User: The target is a thioesterase domain-containing protein.

Target sequence: MATILESPFIDALGVQLIKAVDGESEVRMPLQESHMNTWGIAHGGVTMTLLDAALAIAARSVAGDGVGVVTVEMKVNFMQPGRGELSGFGRILHRSTTMAYCEGEIRDSEGHFVAKALGTFKYMKRLAVGRDIVRQKLRSDPAATPGPSDA

Starting nanobody, numbered sequentially along the chain: EVQLVESGGGLVQPGGSLRLSCAASGVTSSNASSGWFRQAPGKGREFVATHSIIFSEDRTNYADSVKGRFTISRDNAGNSVYLQMNSLRAEDTAVYYCLFGFALSRGNPGSYSYWGQGTQVTVSS

Predicted complex (target, then binder):
Amino acid sequence: MATILESPFIDALGVQLIKAVDGESEVRMPLQESHMNTWGIAHGGVTMTLLDAALAIAARSVAGDGVGVVTVEMKVNFMQPGRGELSGFGRILHRSTTMAYCEGEIRDSEGHFVAKALGTFKYMKRLAVGRDIVRQKLRSDPAATPGPSDA
Amino acid sequence: EVQLVESGGGLVQPGGSLRLSCAASGVTSSNASSGWFRQAPGKGREFVATHSIIFSEDRTNYADSVKGRFTISRDNAGNSVYLQMNSLRAEDTAVYYCLFGFALSRGNPGSYSYWGQGTQVTVSS
């Protein structure tokens, strides 16, 4: 079942999460007319976005609670036009306490190689959003919500 | 042009075994997925097994109804796929279809997959 990937941009593209476990990922995206370039094939940016999601999800699949990833770099080779539905796969090749080095590939509905990527991601603790969240965490467990005594 | 030739079907008693083979020609992707679907009389096509190569590694998936009894395999050259069927039951009676280029999503044959013409498997006393 497709899931939200914590990004309105990714959700708007119709990316579906299929698998995220043990440093591996699978995502899927049915191609829509809005995804095409002027040549009538998937826009390179769409393909790059699917790869970025696949690699990042693979990297995050082994991270602890409160730890996210940011893309440091990603190189993409575009090999063939993709049609129908794109499947994206990511996996960790190596990781340290702060970094994940991942590869990814995109296949179309017929299994053709559409694109291949190598990427580097940095593990980061998720930052509290806004001042109110920061205040809530200072009282107790970092994940705690505000209590009545803060009033 | 992709052409698929299935073989190995036939009549077998319950508890018996059969090995299905599928020879493919014209496959343009060395990493194409392959698999087996089946269709019992009066029913739709049902997923049986797939073999994919992801990151240069073999990956297999099976329908729950055949896990532990059926084994999909692919030869080293990658243009033949096999289905070893053990402990056959009457409900395995169906036409079995080979496919190549199947999308990497399990259970979804996709409109662009190539299909063979099928081989009949009949499990009957």
């Amino acid at each position: 079942m497709a899931t939200i990937l914590e990004s309105p941009f990714i959700d708007a593209l119709g990316v579906q999460l299929i698998k995220a476990v043990d440093g591996e990922s699978e995502v899927r995206m049915p191609l829509q007319e809005s995804h095409m370039n002027t040549w009538g094939i998937a826009h390179g940016g769409v393909t790059m976005t699917l790869l970025d999601a696949a690699l990042a999800i693979a990297a995050r699949s082994v991270a602890g609670d409160g730890v996210g990833v940011v893309t440091v770099e990603m190189k993409v080779n575009f090999m063939q036009p993709g049609r129908g539905e794109l499947s994206g796969f990511g996996r960790i090749l190596h990781r340290s306490t702060t970094m994940a080095y991942c590869e990814g590939e995109i296949r179309d509905s017929e299994g053709h190689f559409v694109a291949k990527a190598l990427g580097t991601f940095k593990y980061m603790k998720r930052l509290a959003v806004g001042r109110d969240i920061v205040r809530q965490k200072l009282r107790s467990d970092p994940a705690a919500t505000p209590g009545p005594s803060d009033a | 042009e992709v052409q698929l030739v299935e073989s190995g079907g036939g009549l077998v008693q319950p508890g018996g075994s059969l090995r299905l083979s599928c020879a493919a020609s014209g496959v343009t992707s060395s990493n194409a997925s392959s698999g087996w679907f089946r269709q019992a009389p009066g029913k739709g096509r049902e997923f049986v097994a797939t073999h994919s190569i992801i990151f240069s590694e073999d990956r297999t998936n099976y329908a729950d109804s055949v896990k532990g009894r059926f084994t999909i395999s692919r030869d080293n050259a990658g243009n033949s796929v096999y289905l070893q069927m053990n402990s056959l039951r009457a409900e395995d009676t169906a036409v079995y279809y080979c496919l190549f280029g199947f999308a990497l999503s399990r259970g979804n044959p996709g409109s662009y997959s190539y299909w063979g013409q099928g081989t009949q498997v009949t499990v009957s006393s």

Reply: Every structure and outcome here is a computed prediction, with no experimental confirmation.

User: In the first round, would L104F leave the nanobody binding the target any differently?

Reply: Yes, more strongly, by prediction, so the change is kept. In CDR3, Leu104 rests against target Phe89, whereas Phe104 only grazes target Glu26 and Arg28. Binder Phe102 gains contact with target Ser109, so the benefit may come from how the loop settles.

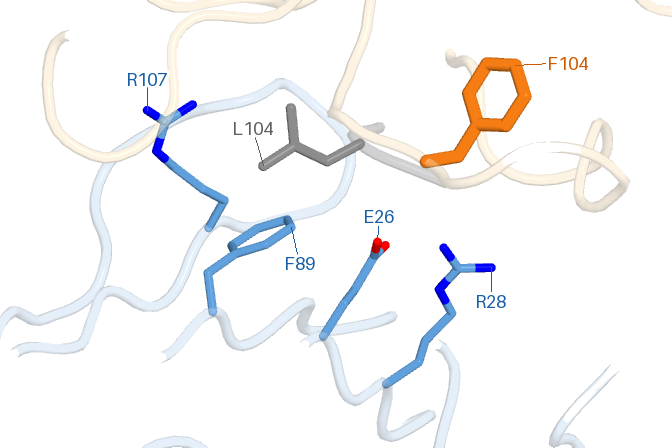
L104F near target Glu26, Arg28, Phe89 and Arg107, with the old side chain gray, the new one orange and target residues blue. Each close-up shows one of several predicted models, with close polar atoms joined by dashes; the text counts only contacts that most of the models share.

User: Does F55I sacrifice binding strength?

Reply: Yes, a great deal of predicted strength is lost, and the change is dropped. Phe55 in CDR2 lies across target strand residues Phe89 to Arg91 and Glu103 to Glu105, and its backbone hydrogen-bonds to that Glu105. With isoleucine, the binder cannot be placed reliably. Target Gly90 and Gly104 probably leave a flat patch that suits a ring better than a branched side chain.

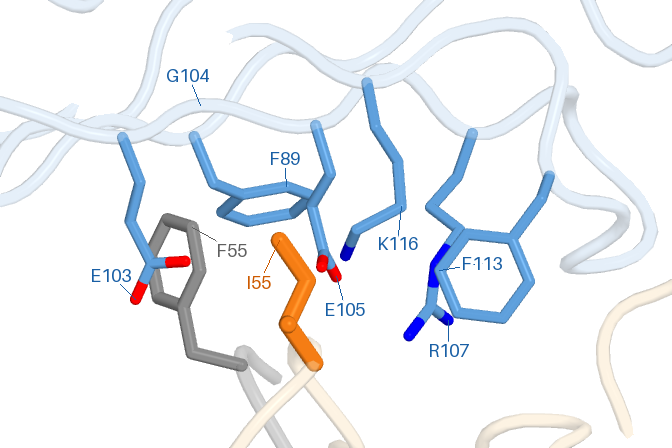
F55I laid onto the earlier pose, near target Phe89, Glu103, Gly104 and Glu105.

User: What is your best estimate of whether N108T strengthens, weakens or preserves binding?

Reply: It preserves binding, by this estimate, and is not adopted. Asn108 in CDR3 only brushes target Ile18 and Arg28, and threonine makes no lasting contact. Binder Phe102 also loses contact with target Ser109, at no apparent cost.

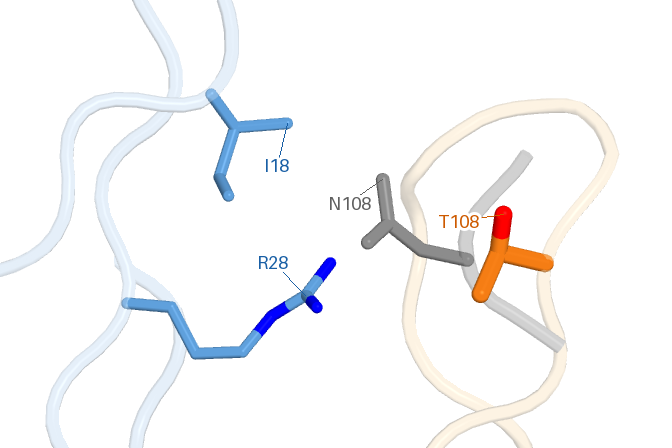
N108T beside target Ile18 and Arg28.

User: What's the binding verdict on F102G?

Reply: Favorable: predicted binding is stronger, and F102G joins L104F. This CDR3 position gives up ring contacts with target Ser109 and Gly111 but keeps its backbone-to-backbone hydrogen bond with that serine. Binder Ala103 now meets target Arg107, and the backbone of binder Ser105 bonds to target Glu26. Losing the ring may let the loop fit more closely.

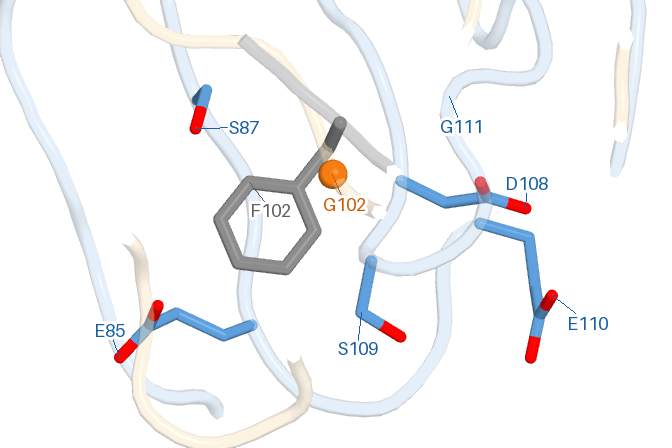
F102G with target Ser87, Ser109 and Gly111 among the surrounding residues.

User: Would you expect P109E to destabilise the complex?

Reply: No, stability is expected to stay the same, and the binder keeps Pro109. This CDR3 proline scarcely reaches target Arg28, and glutamate finds no steady partner. A new hydrogen bond from binder Ser113 to the backbone of target Ser109 brings no clear gain.

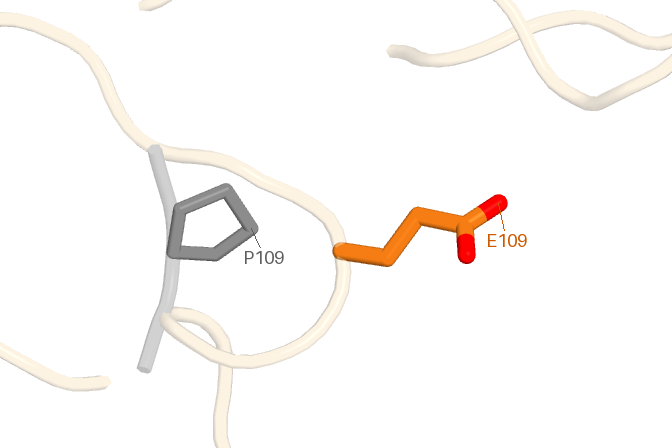
P109E with the old binder laid onto the new pose and no target residue close enough to draw.

User: Would A103D bind any differently from the best design so far?

Reply: Yes, more weakly in the prediction, so alanine stays. Ala103 in CDR3 nestles against target Phe89 and Arg107, with a backbone hydrogen bond to target Ser87. Aspartate trades these for a salt bridge to target Arg28 and sits near negatively charged target Glu26, which loses its hydrogen bonds to binder Ser105. The bridge apparently cannot repay those costs.

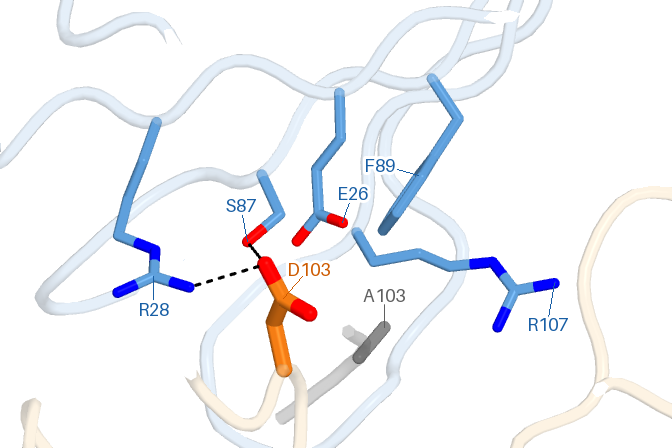
A103D among target Glu26, Arg28, Ser87, Phe89 and Arg107.

User: Does F55Y sacrifice binding strength?

Reply: Yes, predicted strength falls sharply, and the binder keeps Phe55. Tyrosine covers the same patch and adds hydrogen bonds to the backbone of target Phe89, Gly90 and Arg91. However, the binder shifts, and its Tyr114 loses contact with target Glu110. Accommodating the hydroxyl seems to disturb the wider fit.

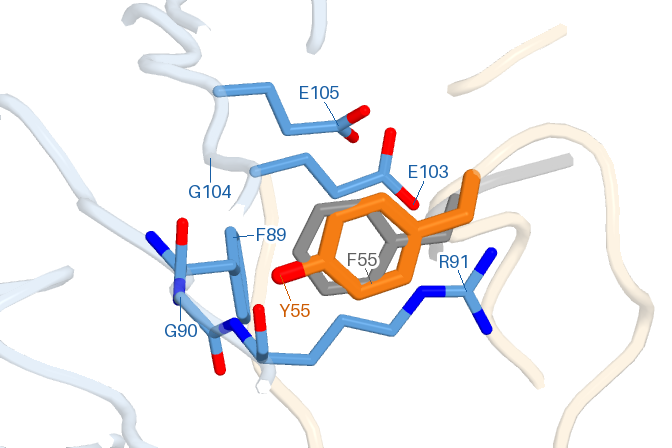
F55Y against target Phe89 to Arg91 and Glu103 to Glu105.

User: Do you estimate that F55S strengthens, weakens or preserves binding?

Reply: It weakens predicted binding greatly and is discarded. Serine offers little to replace the ring's broad contact with the target strands, and no reliable binding arrangement emerges. Together with isoleucine and tyrosine, this suggests that the site needs a flat ring without a polar tip.

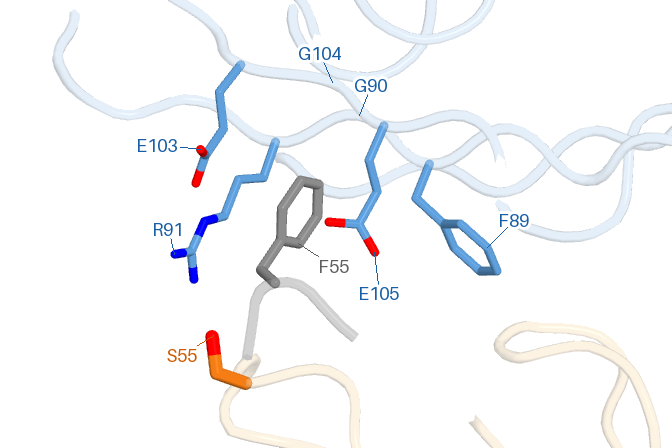
F55S laid onto the earlier pose, against target Phe89 to Arg91 and Glu103 to Glu105.

User: What's the verdict on A103G?

Reply: Indifferent: predicted binding hardly moves, and binder Ala103 remains. Glycine gives up alanine's contacts with target Ser87, Phe89 and Arg107 and only skims target Arg28. In possible compensation, binder Phe104 settles against target Ser87 and Phe89, and binder Thr28 hydrogen-bonds to target Glu110.

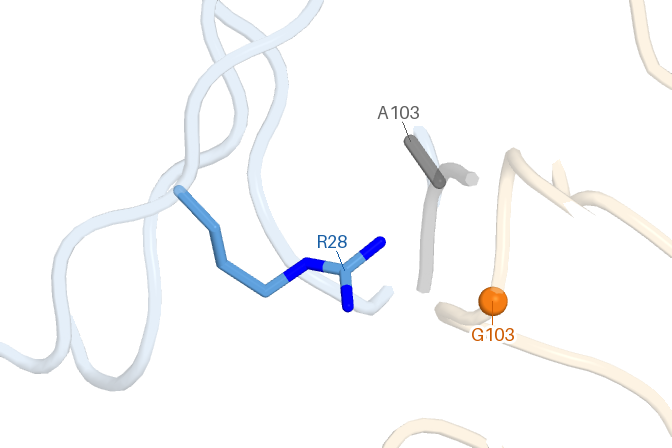
A103G near target Arg28, with the old binder laid onto the new pose.

User: Would you expect I53V+S111D to destabilise the complex?

Reply: No, the complex is predicted to be stabilised, and both changes carry forward. In CDR2, Val53 keeps isoleucine's backbone hydrogen bond to target Arg107. In CDR3, Asp111 replaces serine's hydrogen bonds to target Glu85 with a salt bridge to target Arg28, though it remains near that glutamate's like charge. Binder Ser113 also bonds to the backbone of target Ser109. The bridge may help, but neither change is tried alone.

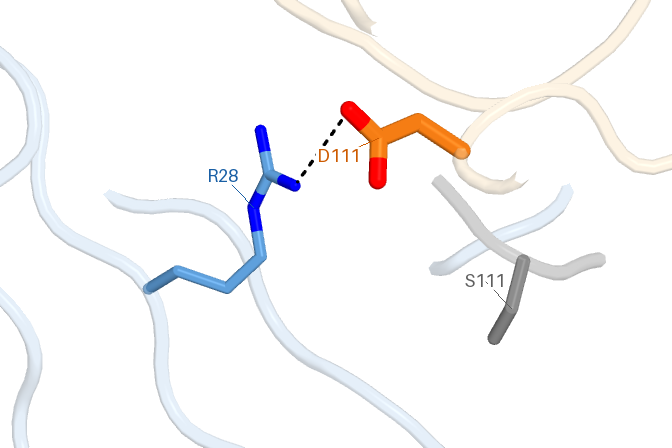
S111D near target Arg28, with the old binder laid onto the new pose.

User: Would T28V+D111P leave binding any different?

Reply: Yes, it is predicted to be far weaker, and neither change is kept. Valine lacks the hydroxyl that lets Thr28 in CDR1 bond to target His112, while proline removes binder Asp111's bridge to target Arg28. The pose moves, and binder Ser29 loses its hold on target Gly111 and His112, although binder Phe104 gains contacts. The damage cannot be assigned to either change alone.

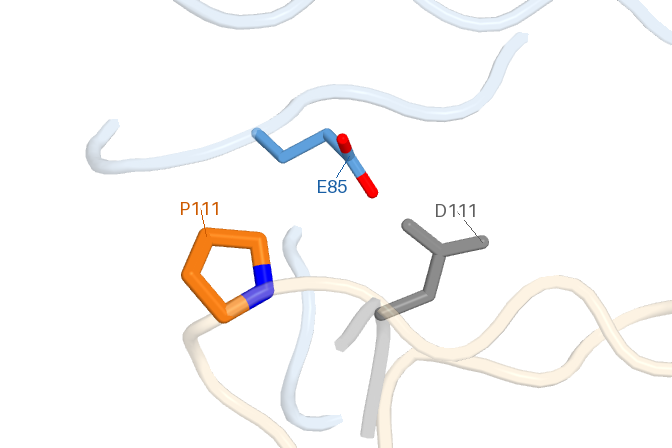
D111P near target Glu85, with the old binder laid onto the new pose.

User: Does S113N sacrifice binding strength?

Reply: No, predicted strength improves, making this the best design so far. Asn113 in CDR3 keeps serine's hydrogen bond to the backbone of target Ser109 and adds one to its side chain, plausibly because the longer amide reaches both. Binder Phe104 also takes over from Ala103 in contacting target Ser87, Phe89 and Arg107.

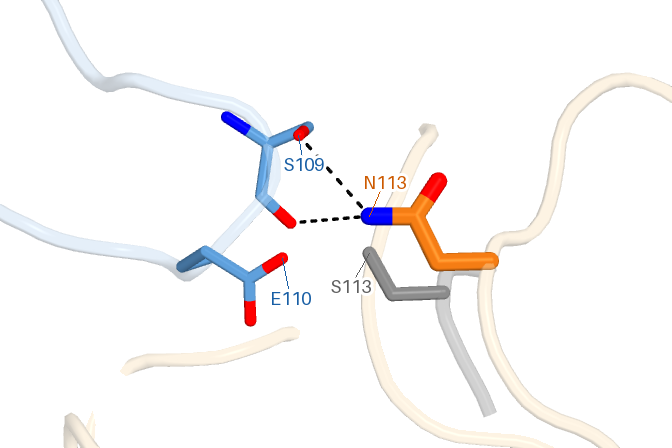
S113N beside target Ser109 and Glu110.

User: What is your estimate for A32L: stronger, weaker or preserved binding?

Reply: Much weaker, by prediction, so alanine stays. Ala32 in CDR1 lightly touches target Glu110 and Gly111. Leucine presses against that glutamate, while binder Asn113 loses its bond to the side chain of target Ser109. The extra bulk may crowd this target loop.

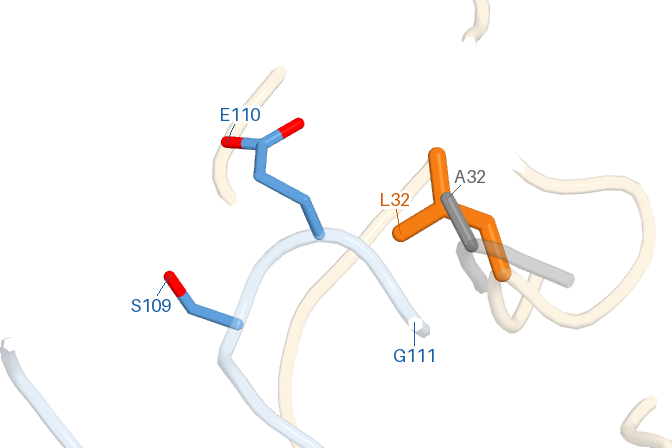
A32L beside target Ser109, Glu110 and Gly111.

User: What's the binding verdict on R106S?

Reply: Indifferent: no real difference is predicted, and the change is set aside. Arg106 in CDR3 has no lasting target contact, and serine only grazes target Arg28. Binder Asp111's bridge to that arginine, which comes and goes between predictions, reappears without clear benefit.

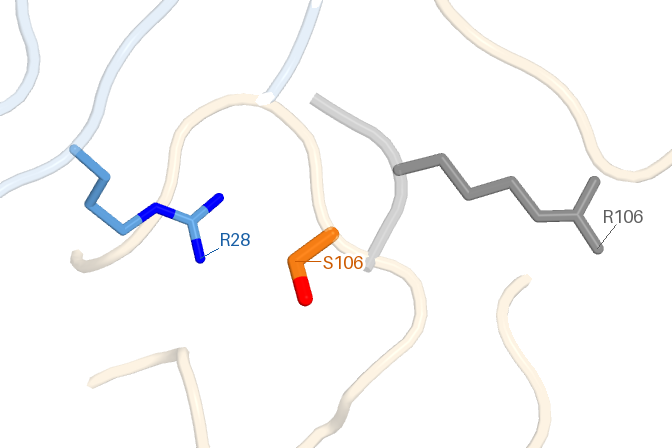
R106S beside target Arg28.

User: Would you expect G110S to destabilise the complex?

Reply: Yes, it is expected to be less stable, so glycine is retained. Neither residue at this CDR3 position touches the target steadily, yet binder Asn113 loses its bond to the side chain of target Ser109. Direct contacts do not explain this; the loop may need glycine's flexibility.

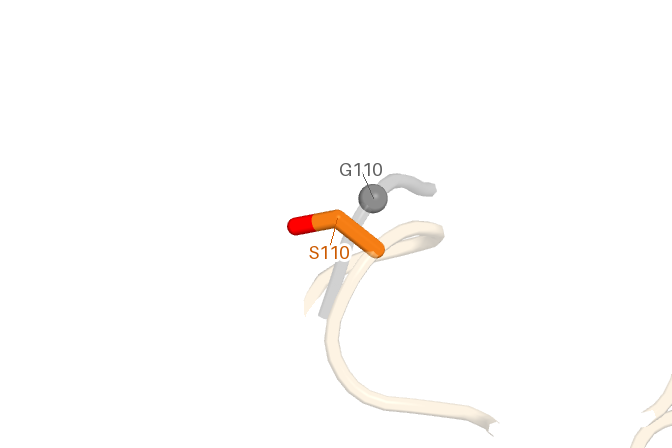
G110S, with no target residue close enough to draw.

User: Would E57R+R106S bind any differently from the best design so far?

Reply: No, essentially no differently in the prediction, and the pair is not adopted. Glu57 in CDR2 forms a salt bridge with target Arg91, whereas Arg57 puts like charges together. Binder Arg59 moves away from target Arg91 and switches its bridge from target Glu24 to Glu26. Binder Ser106 brushes target Arg28, which regains its bridge with binder Asp111. These adjustments may offset the repulsion.

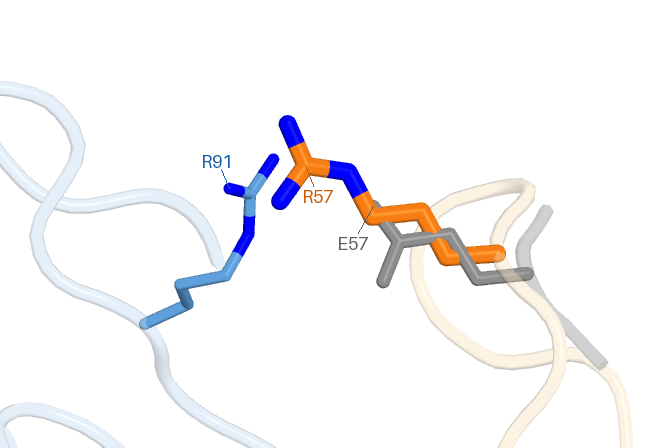
E57R beside target Arg91.

User: Does E57R alone sacrifice binding strength?

Reply: Yes, the predicted loss is large, and binder Glu57 stays. Repulsion again replaces the bridge to target Arg91, but now the pose shifts. Binder Phe104 leaves target Ser87, Phe89 and Arg107, although binder Ala103 and Asp111 regain contacts. R106S, neutral alone, thus appears to cushion E57R in the previous round, for reasons the contacts leave unclear.

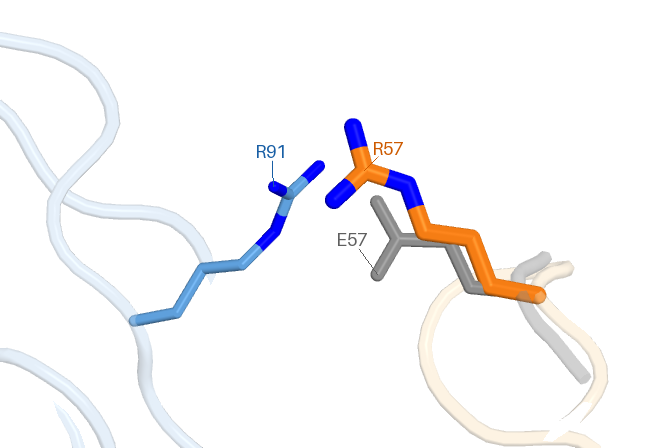
E57R near target Arg91, with the old binder laid onto the new pose.

User: Could you estimate whether A103L strengthens, weakens or preserves binding?

Reply: It weakens predicted binding severely and is dropped. Binder Ala103 now only skims target Arg28. Leucine makes a backbone hydrogen bond to that arginine, but binder Phe104 loses target Ser87, and binder Asn113 loses a bond to target Ser109. With glycine tolerated and aspartate harmful, this position probably needs to be small.

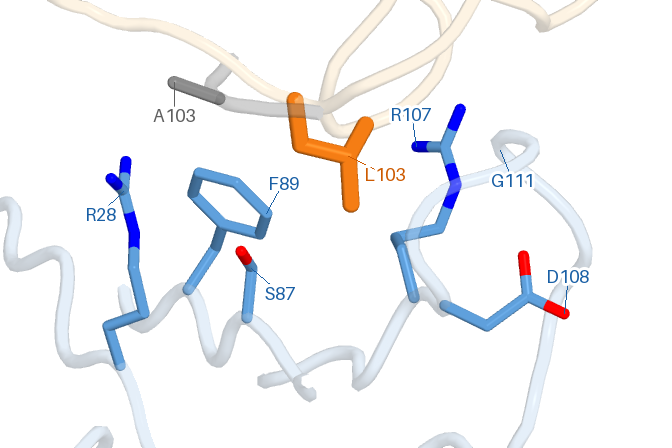
A103L among target Arg28, Ser87, Phe89 and Arg107.

User: Which design comes out best overall?

Reply: The one carrying I53V+F102G+L104F+S111D+S113N. It is predicted to bind far better than the starting nanobody, with a confidently modelled interface.

Final sequence: EVQLVESGGGLVQPGGSLRLSCAASGVTSSNASSGWFRQAPGKGREFVATHSVIFSEDRTNYADSVKGRFTISRDNAGNSVYLQMNSLRAEDTAVYYCLFGGAFSRGNPGDYNYWGQGTQVTVSS

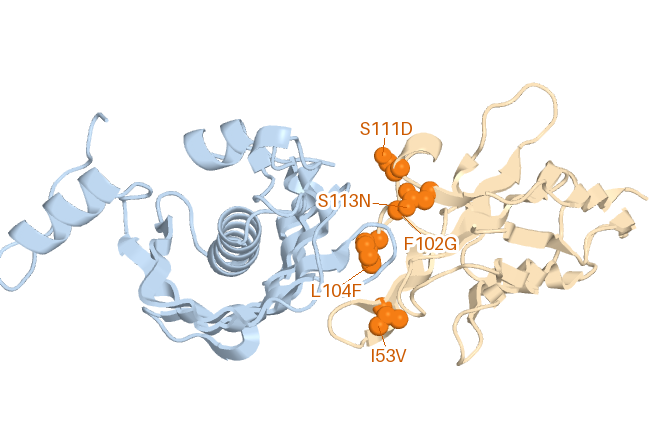
The final complex, with the target pale blue, the binder pale orange and side chains that differ from the start as orange spheres.

User: What does this target want from a binder?

Reply: In CDR2, the predictions favor Phe55 lying across the target strands around Gly90 and Gly104, with hydrophobic binder Ile54 against target Phe89 and acidic binder Glu57 facing target Arg91. The backbones of binder Asn31 and Val53 hold target Arg107.

In CDR3, they favor small residues at 102 and 103, an aromatic Phe104 against target Ser87, Phe89 and Arg107, and an amide at 113 bonding to target Ser109. Binder Thr28, Ser29 and Tyr114 supply further hydrogen bonds to the target loop from Glu110 to His112. Binder Val53 and Asp111 are supported only as a pair.

On the binder, the predictions argue against replacing Phe55, even with tyrosine, enlarging Ala32 or Ala103, putting serine at 110, making E57R alone, or combining T28V+D111P. An added hydrogen bond or salt bridge is not expected to help when it unsettles the contacts around it.